Client: Which surface of the target, metazoan dynactin subunit 5, does this minibinder cover?

Consultant: It lies along a helix near the target's C-terminus and reaches onto neighbouring strands and loops. Every structure and binding effect we discuss is computed, not measured in a laboratory.

Client: Here is the target: MRAVVFSLQVPPLDRTDDSADQSTIVMNDCIIRGDLANVRVGRHCVVKSRSVIRPPFKKFSKGVAFFPLHIGDHVFIEEDCVVNAAQIGSYVHVGKNCVIGRRCVLKDCCKILDNTVLPPETVVPPFTVFSGCPGLFSGELPECTQELMIDVTKSYYQKFLPLTQV

And the starting binder: GRRRRDEDEELKKLLKKARKYFEEYYRRRRKSGGSGDSKRRIKIIEDWFEDILRILKEIQEFNERRRR

The two are predicted to dock like this:
Amino acid sequence: MRAVVFSLQVPPLDRTDDSADQSTIVMNDCIIRGDLANVRVGRHCVVKSRSVIRPPFKKFSKGVAFFPLHIGDHVFIEEDCVVNAAQIGSYVHVGKNCVIGRRCVLKDCCKILDNTVLPPETVVPPFTVFSGCPGLFSGELPECTQELMIDVTKSYYQKFLPLTQV
Amino acid sequence: GRRRRDEDEELKKLLKKARKYFEEYYRRRRKSGGSGDSKRRIKIIEDWFEDILRILKEIQEFNERRRR
Repeated sequence: MRAVVFSLQVPPLDRTDDSADQSTIVMNDCIIRGDLANVRVGRHCVVKSRSVIRPPFKKFSKGVAFFPLHIGDHVFIEEDCVVNAAQIGSYVHVGKNCVIGRRCVLKDCCKILDNTVLPPETVVPPFTVFSGCPGLFSGELPECTQELMIDVTKSYYQKFLPLTQV
Repeated sequence: GRRRRDEDEELKKLLKKARKYFEEYYRRRRKSGGSGDSKRRIKIIEDWFEDILRILKEIQEFNERRRR
């Protein structure tokens, strides 16, 4: 079994057209299990140290199947998270020490507070905040969320490029 | 150098933008009356803006280390 980890060394650049900036920062000791099922991560995402991104599974009477995991653009995932989501949209901020349960769906512009455990198959609507164990609706985000997440993730990427070349 | 100063100025603008958005949000909520639920929701938004500011400060600290 193999893990696929995007190193901090070389974010890919698309050389074919204007969809080219596929750069995502993956910090130390992250585990991305693209060997279990497809893992797609968009542009300008940040995955901080020791976080695990693992495709979700579902247990059937006849065995176990793994499902693809998709992460959109401008997603910021803090340290020590375990992400077993089916889908994370764009402009999403996941706090430290979170567990995103199997086949969860995080819509655009949502926030998961630190130390949250989302049960399997939780759907987080756009512009909402979930927190706690179990993770439940805690509040709403303002309209400016998308703009701020774009600004933050782009600024983060631009400043960290020299450090990712190990 | 000159590039460091430009980066610091861009970061300061972003910090000011984030604070301005928070202040506008807070002002609107005060106008609609202060229920108990409103206090809890305002706190969540404050915490989210603090997280944004923390991330921006991480970038600022990184830039200062590069100067050394």

Would p.Phe62Met + p.Arg66Leu strengthen the binder's grip?

Consultant: Yes, the predicted gain is large, and this becomes the incumbent. Both sit late in the binder's second helix. Met62 keeps phenylalanine's contacts with target Lys159 and Leu163 and adds Tyr156 and Phe160. Leu66 rests against target Lys159, Pro162 and Leu163, where arginine hardly reached. Aliphatic side chains seem to suit this largely nonpolar patch, though neither edit can be credited alone.

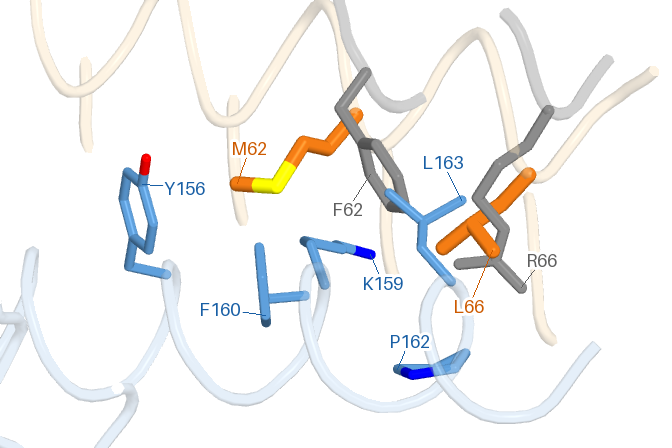
p.Phe62Met + p.Arg66Leu by target Tyr156, Lys159 and Leu163, with old side chains gray, new ones orange and target residues blue. Here and below, any dashes link polar atoms that lie close in one sampled model; the description keeps to bonds found in a majority of the models.

Client: Does p.Lys17Trp + p.Ile55Leu sacrifice binding strength?

Consultant: Yes, predicted strength drops. In the binder's first helix, Trp17 meets target Cys144 and Leu148 but forfeits lysine's salt bridges to Glu147 and Asp151. Binder Tyr21 also loses its hydrogen bond to target Glu147. In the second helix, Leu55 trades target Tyr156 for Val152. The lost polar pairings may be the cost.

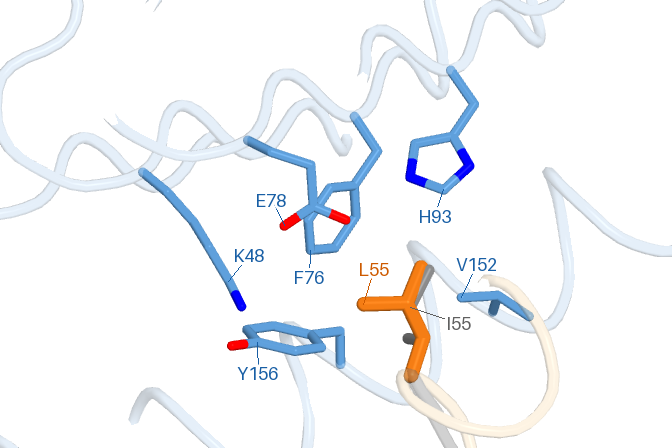
p.Ile55Leu beside target Phe76, Val152 and Tyr156.

Client: What happens to binding with p.Leu14Tyr + p.Leu66Trp?

Consultant: It is predicted to get much weaker. Leu14 lay against target Asp151, and Leu66 against Lys159, Pro162 and Leu163. The variant cannot be placed reliably, so crowding by the larger rings is only a guess.

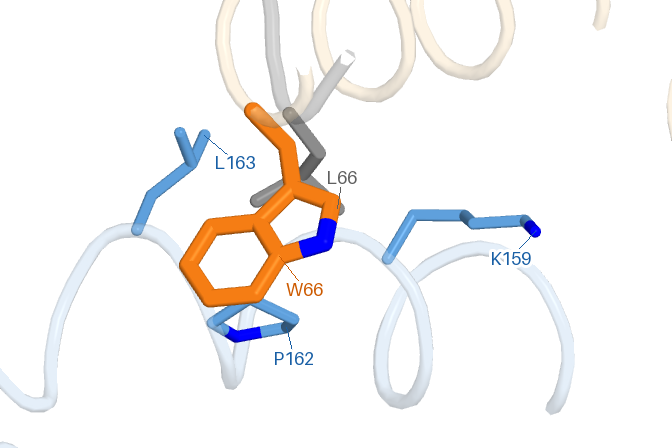
p.Leu66Trp with target Lys159, Pro162 and Leu163.

Client: Does p.Glu7Asp + p.Ile55Val weaken or strengthen the grip?

Consultant: It weakens the modelled grip. Asp7 retains the salt bridge to target Lys159, and Val55 keeps Phe76 and Tyr156 while adding Val152. However, binder Phe49 leaves target Pro142 and Cys144, so the shorter side chains may shift how the binder sits.

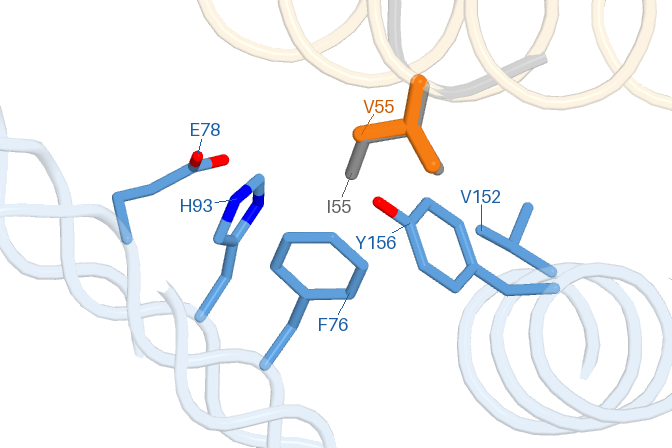
p.Ile55Val near target Phe76, Val152 and Tyr156.

Client: How would p.Arg41Gln + p.Trp48Phe change engagement?

Consultant: It strengthens predicted engagement, and this pair joins the incumbent. Early in the second helix, Arg41 had no lasting partner, whereas Gln41 hydrogen-bonds to the backbone of target Glu140. Phe48 gives up target Cys144 but keeps tryptophan's place among Lys111, Leu141, Pro142, Thr145 and Leu148. The new bond, a better-fitting ring or both could be responsible.

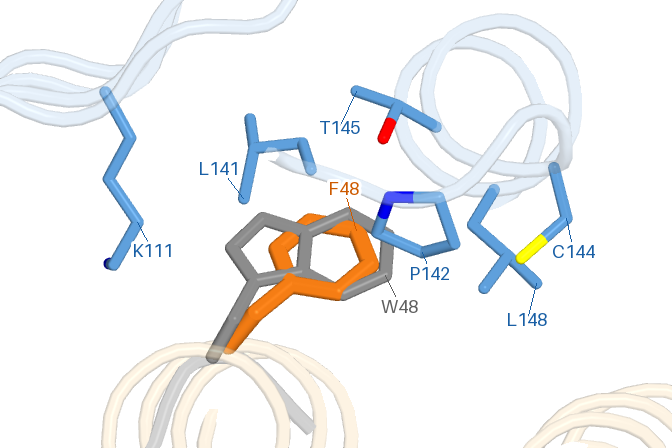
p.Trp48Phe among target Lys111, Leu141, Pro142 and Leu148.

Client: Would p.Leu11Phe + p.Leu56Met tighten the hold?

Consultant: No, the computed hold loosens. Leu11 only grazed target Ser155, and Phe11 finds no regular partner. Met56 touches target Val152 just as leucine did. These contacts leave the decline unexplained.

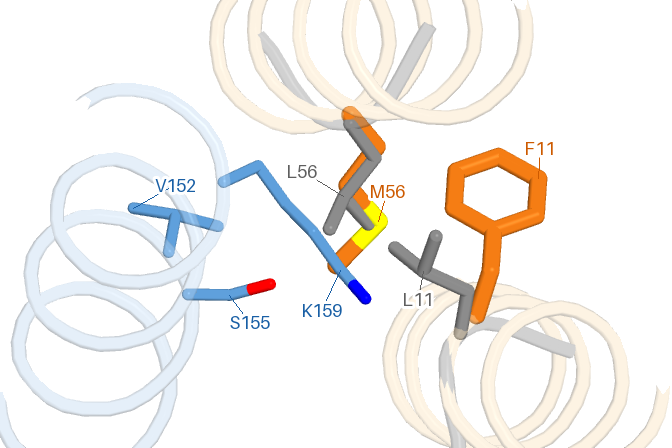
p.Leu11Phe + p.Leu56Met near target Val152 and Ser155.

Client: Does p.Ile44Leu + p.Ile52Arg cost binding strength?

Consultant: Yes, the predicted cost is large. Leu44 stays on target Ser138 and Gly139 but loses Val129. Arg52 keeps isoleucine's contacts with target Leu148 and Val152 and hydrogen-bonds to His93, but it brings positive charge close to Lys111. That charge probably suits this greasy spot poorly.

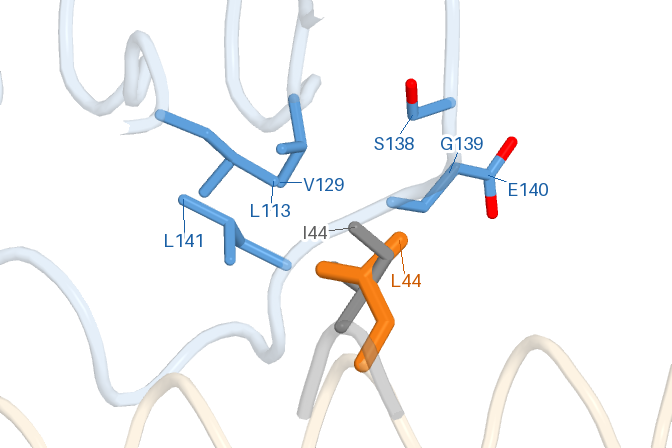
p.Ile44Leu against target Val129, Ser138 and Gly139.

Client: What happens if we go with p.Leu11Gln + p.Arg54His?

Consultant: Predicted binding gets weaker. Gln11 loses leucine's faint touch on target Ser155. Shorter, mostly neutral His54 avoids arginine's like-charge encounter with target Lys48 but drops the salt bridge to Glu78, which may matter more.

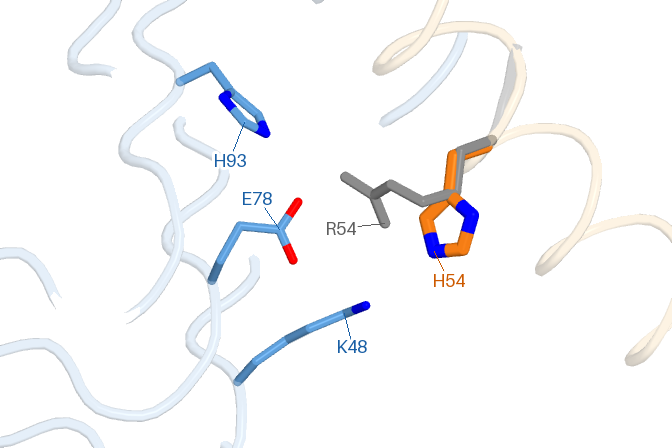
p.Arg54His near target Lys48, Glu78 and His93.

Client: Is the grip weaker or stronger with p.Leu14Ile + p.Tyr21Leu?

Consultant: Far weaker in the prediction, and no dependable binding arrangement emerges. Leu14 touched target Asp151, while Tyr21 covered Cys144, Glu147 and Leu148 and hydrogen-bonded to Glu147. Leucine offers neither that ring nor that hydroxyl, a plausible reason for the loss.

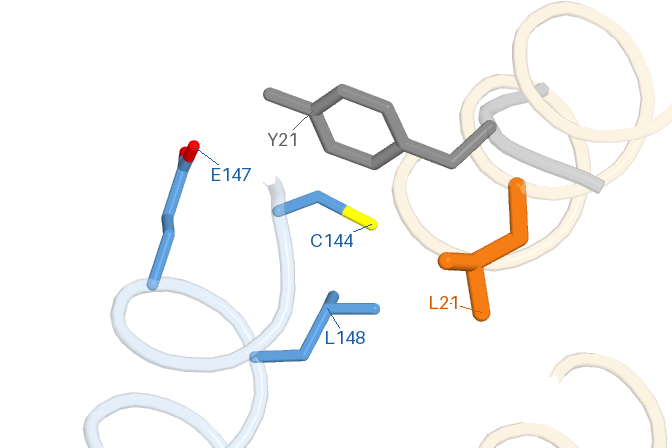
p.Tyr21Leu, overlaid on the earlier design's pose, by target Cys144, Glu147 and Leu148.

Client: How would p.Phe48Gln + p.Leu56Tyr affect engagement?

Consultant: It greatly weakens modelled engagement. Gln48 hydrogen-bonds to target Lys111 but abandons Pro142, Thr145 and Leu148, while Tyr56 simply keeps leucine's contact with Val152. A polar amide seems a poor substitute for the ring's broad packing.

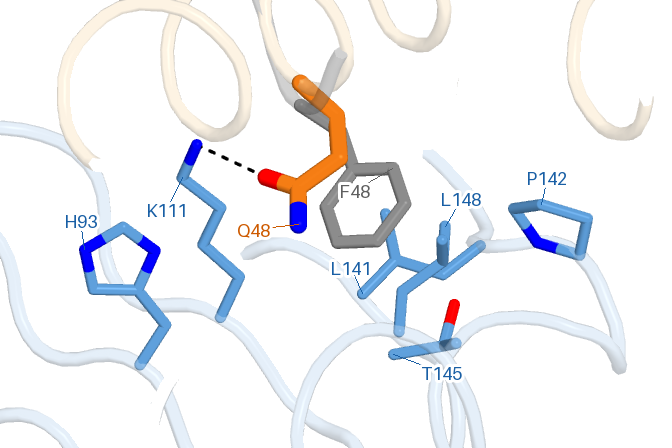
p.Phe48Gln with target Lys111, Pro142, Thr145 and Leu148.

Client: Would p.Phe49Leu + p.Ile55Tyr strengthen the grip?

Consultant: No, it is expected to weaken sharply. Leu49 loses phenylalanine's hold on target Pro142, Cys144 and Leu148. Tyr55 hydrogen-bonds to target Glu78 and His93 but leaves Tyr156, and binder Asp51 comes away from His93. Either edit could be at fault.

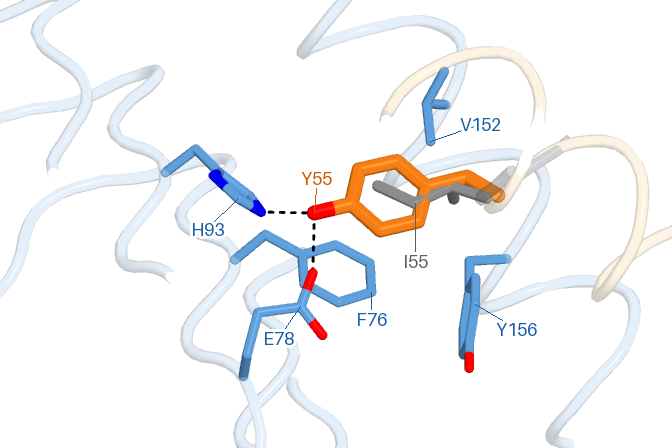
p.Ile55Tyr among target Phe76, Glu78, His93 and Tyr156.

Client: Does p.Ile55Tyr + p.Arg65Met sacrifice strength?

Consultant: Yes, a great deal of predicted strength. Met65 loses arginine's contact with target Leu163. Tyr55 makes the same hydrogen bonds, and again binder Phe48 leaves target Lys111 and binder Asp51 leaves His93. The repetition suggests that the tyrosine disturbs its neighbours.

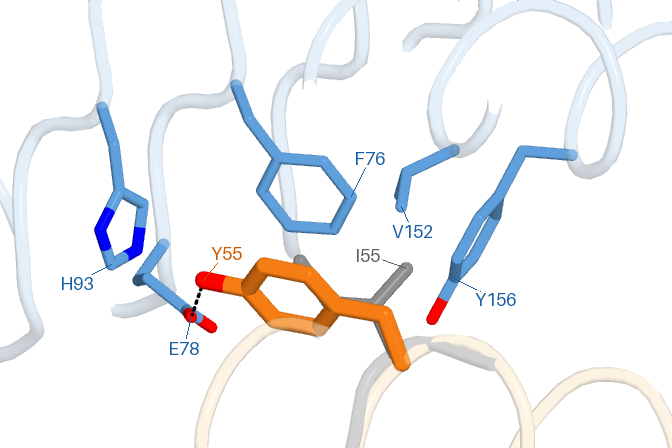
p.Ile55Tyr beside target Glu78, His93 and Val152.

Client: What does p.Ile45Trp + p.Phe49Met do to binding?

Consultant: Computed binding gets weaker. Trp45 hydrogen-bonds to the backbone of target Glu140 and keeps Pro142, but loses Leu141. Met49, like leucine earlier, fails to hold target Pro142, Cys144 and Leu148, perhaps for lack of phenylalanine's flat shape.

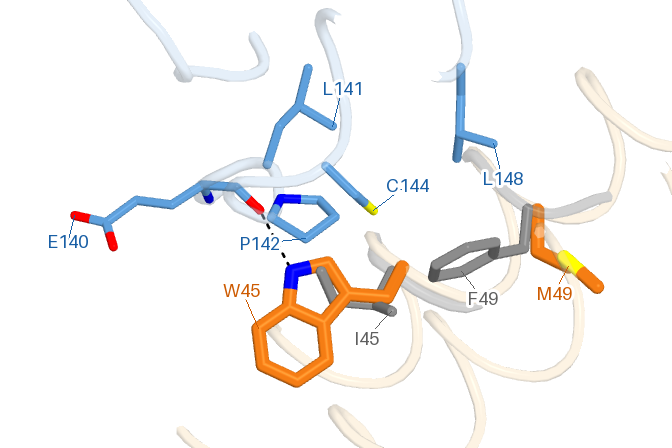
p.Ile45Trp + p.Phe49Met around target Glu140, Pro142 and Leu148.

Client: Does p.Phe49Tyr + p.Ile59Phe weaken or strengthen the hold?

Consultant: It weakens the predicted hold severely. Tyr49 also loses phenylalanine's contacts, so a ring alone appears insufficient. Phe59 keeps target Ser155, Tyr156 and Lys159 but drops Val152, and its bulk may explain why binder Met62 lifts off Lys159 and Leu163.

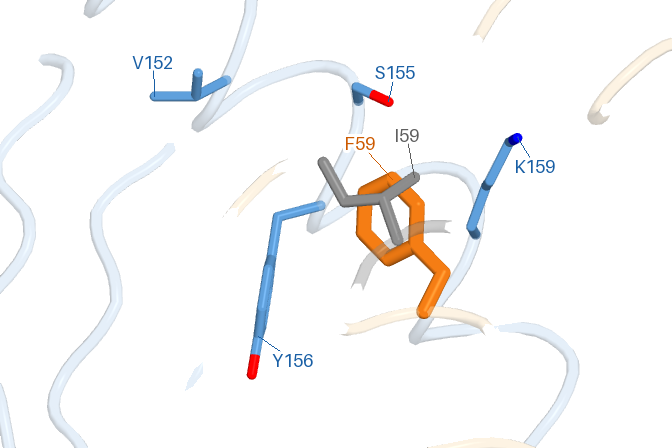
p.Ile59Phe along target Val152, Ser155, Tyr156 and Lys159.

Client: How would p.Lys17Leu + p.Asn63Pro change engagement?

Consultant: Modelled engagement falls steeply. Uncharged Leu17 cannot keep the salt bridges to target Glu147 and Asp151. Pro63 touches target Leu163 but loses asparagine's hydrogen bond to Lys159. Proline may also distort the helix, since binder Leu66 leaves target Lys159 and Pro162.

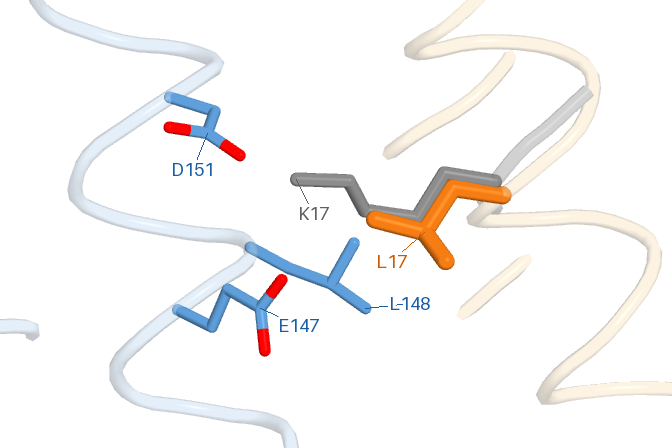
p.Lys17Leu facing target Glu147 and Asp151.

Client: Would p.Phe48Leu + p.Ile52Val improve the grip?

Consultant: No, the predicted grip is much weaker. Of phenylalanine's target partners, Leu48 retains only Pro142. Val52 loses target Leu148 and scarcely reaches Val152. Shrinking both probably leaves the hydrophobic centre underfilled.

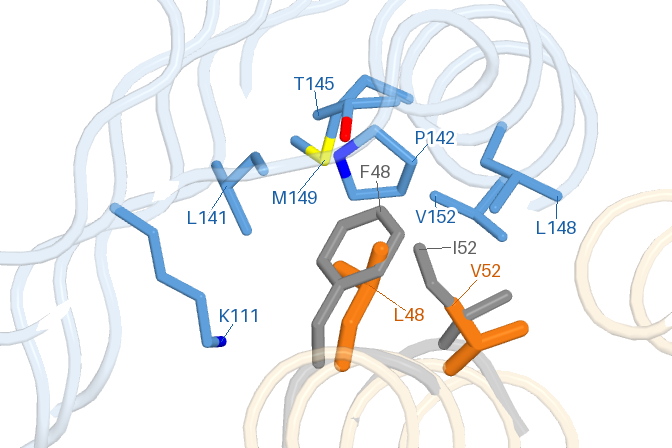
p.Phe48Leu + p.Ile52Val over target Pro142, Leu148 and Val152.

Client: Does p.Leu14Ile + p.Arg65Leu give up strength?

Consultant: No, predicted strength is roughly preserved, and the incumbent stays. Ile14 rests on target Asp151 as leucine did, while Leu65 only brushes Leu163, where arginine packed. This tolerance points to p.Tyr21Leu as the likelier problem in the earlier trial with p.Leu14Ile.

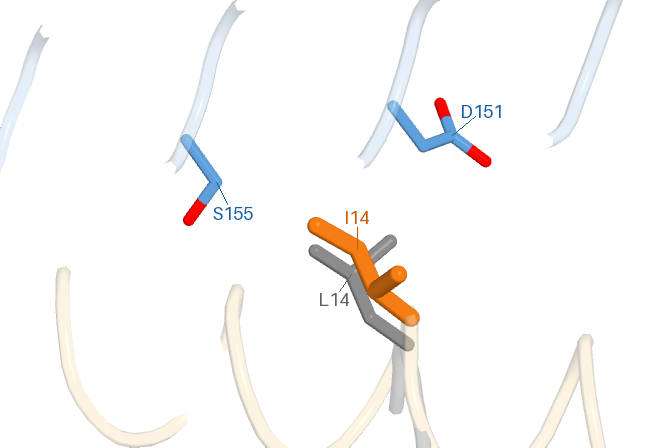
p.Leu14Ile next to target Asp151 and Ser155.

Client: Which design comes out best overall?

Consultant: The one carrying p.Arg41Gln + p.Trp48Phe + p.Phe62Met + p.Arg66Leu. It is predicted to bind far better than the starting design, with a confidently modelled interface.

Its sequence is: GRRRRDEDEELKKLLKKARKYFEEYYRRRRKSGGSGDSKRQIKIIEDFFEDILRILKEIQEMNERLRR

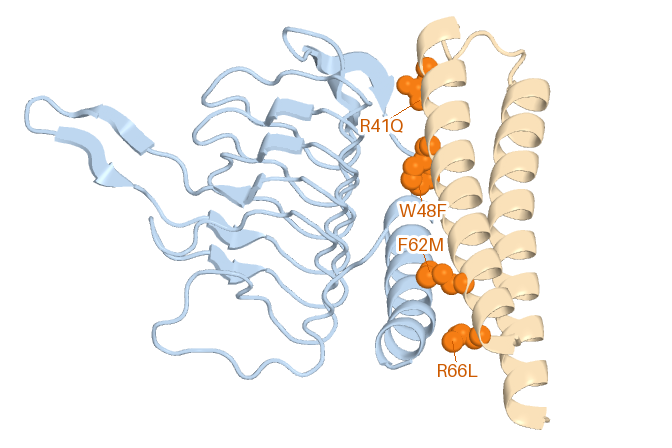
The final complex, with the target pale blue, the binder pale orange and side chains that differ from the start as orange spheres.

Client: So what does this target want from a binder?

Consultant: Since the edits came in pairs, single preferences are inferences. The predictions favor a closely fitted hydrophobic stripe on the binder's second helix. Phenylalanines at 48 and 49 cover target Pro142 and Leu148. Isoleucines at 44 and 45 reach target Val129 and Leu141, and those at 52, 55 and 59 surround Val152. Met62 and Leu66 extend the stripe to target Leu163.

Around it, they favor matched polar groups: binder Lys17 against target Glu147 and Asp151, Tyr21 against Glu147, Gln41 against the Glu140 backbone, Arg54 against Glu78, and Asn63 against Lys159.

They disfavor charge at binder position 52, small or polar residues at 48, larger rings at 55, 59 or 66, and proline within the helix. Above all, they argue against gaining a hydrogen bond at the expense of central packing.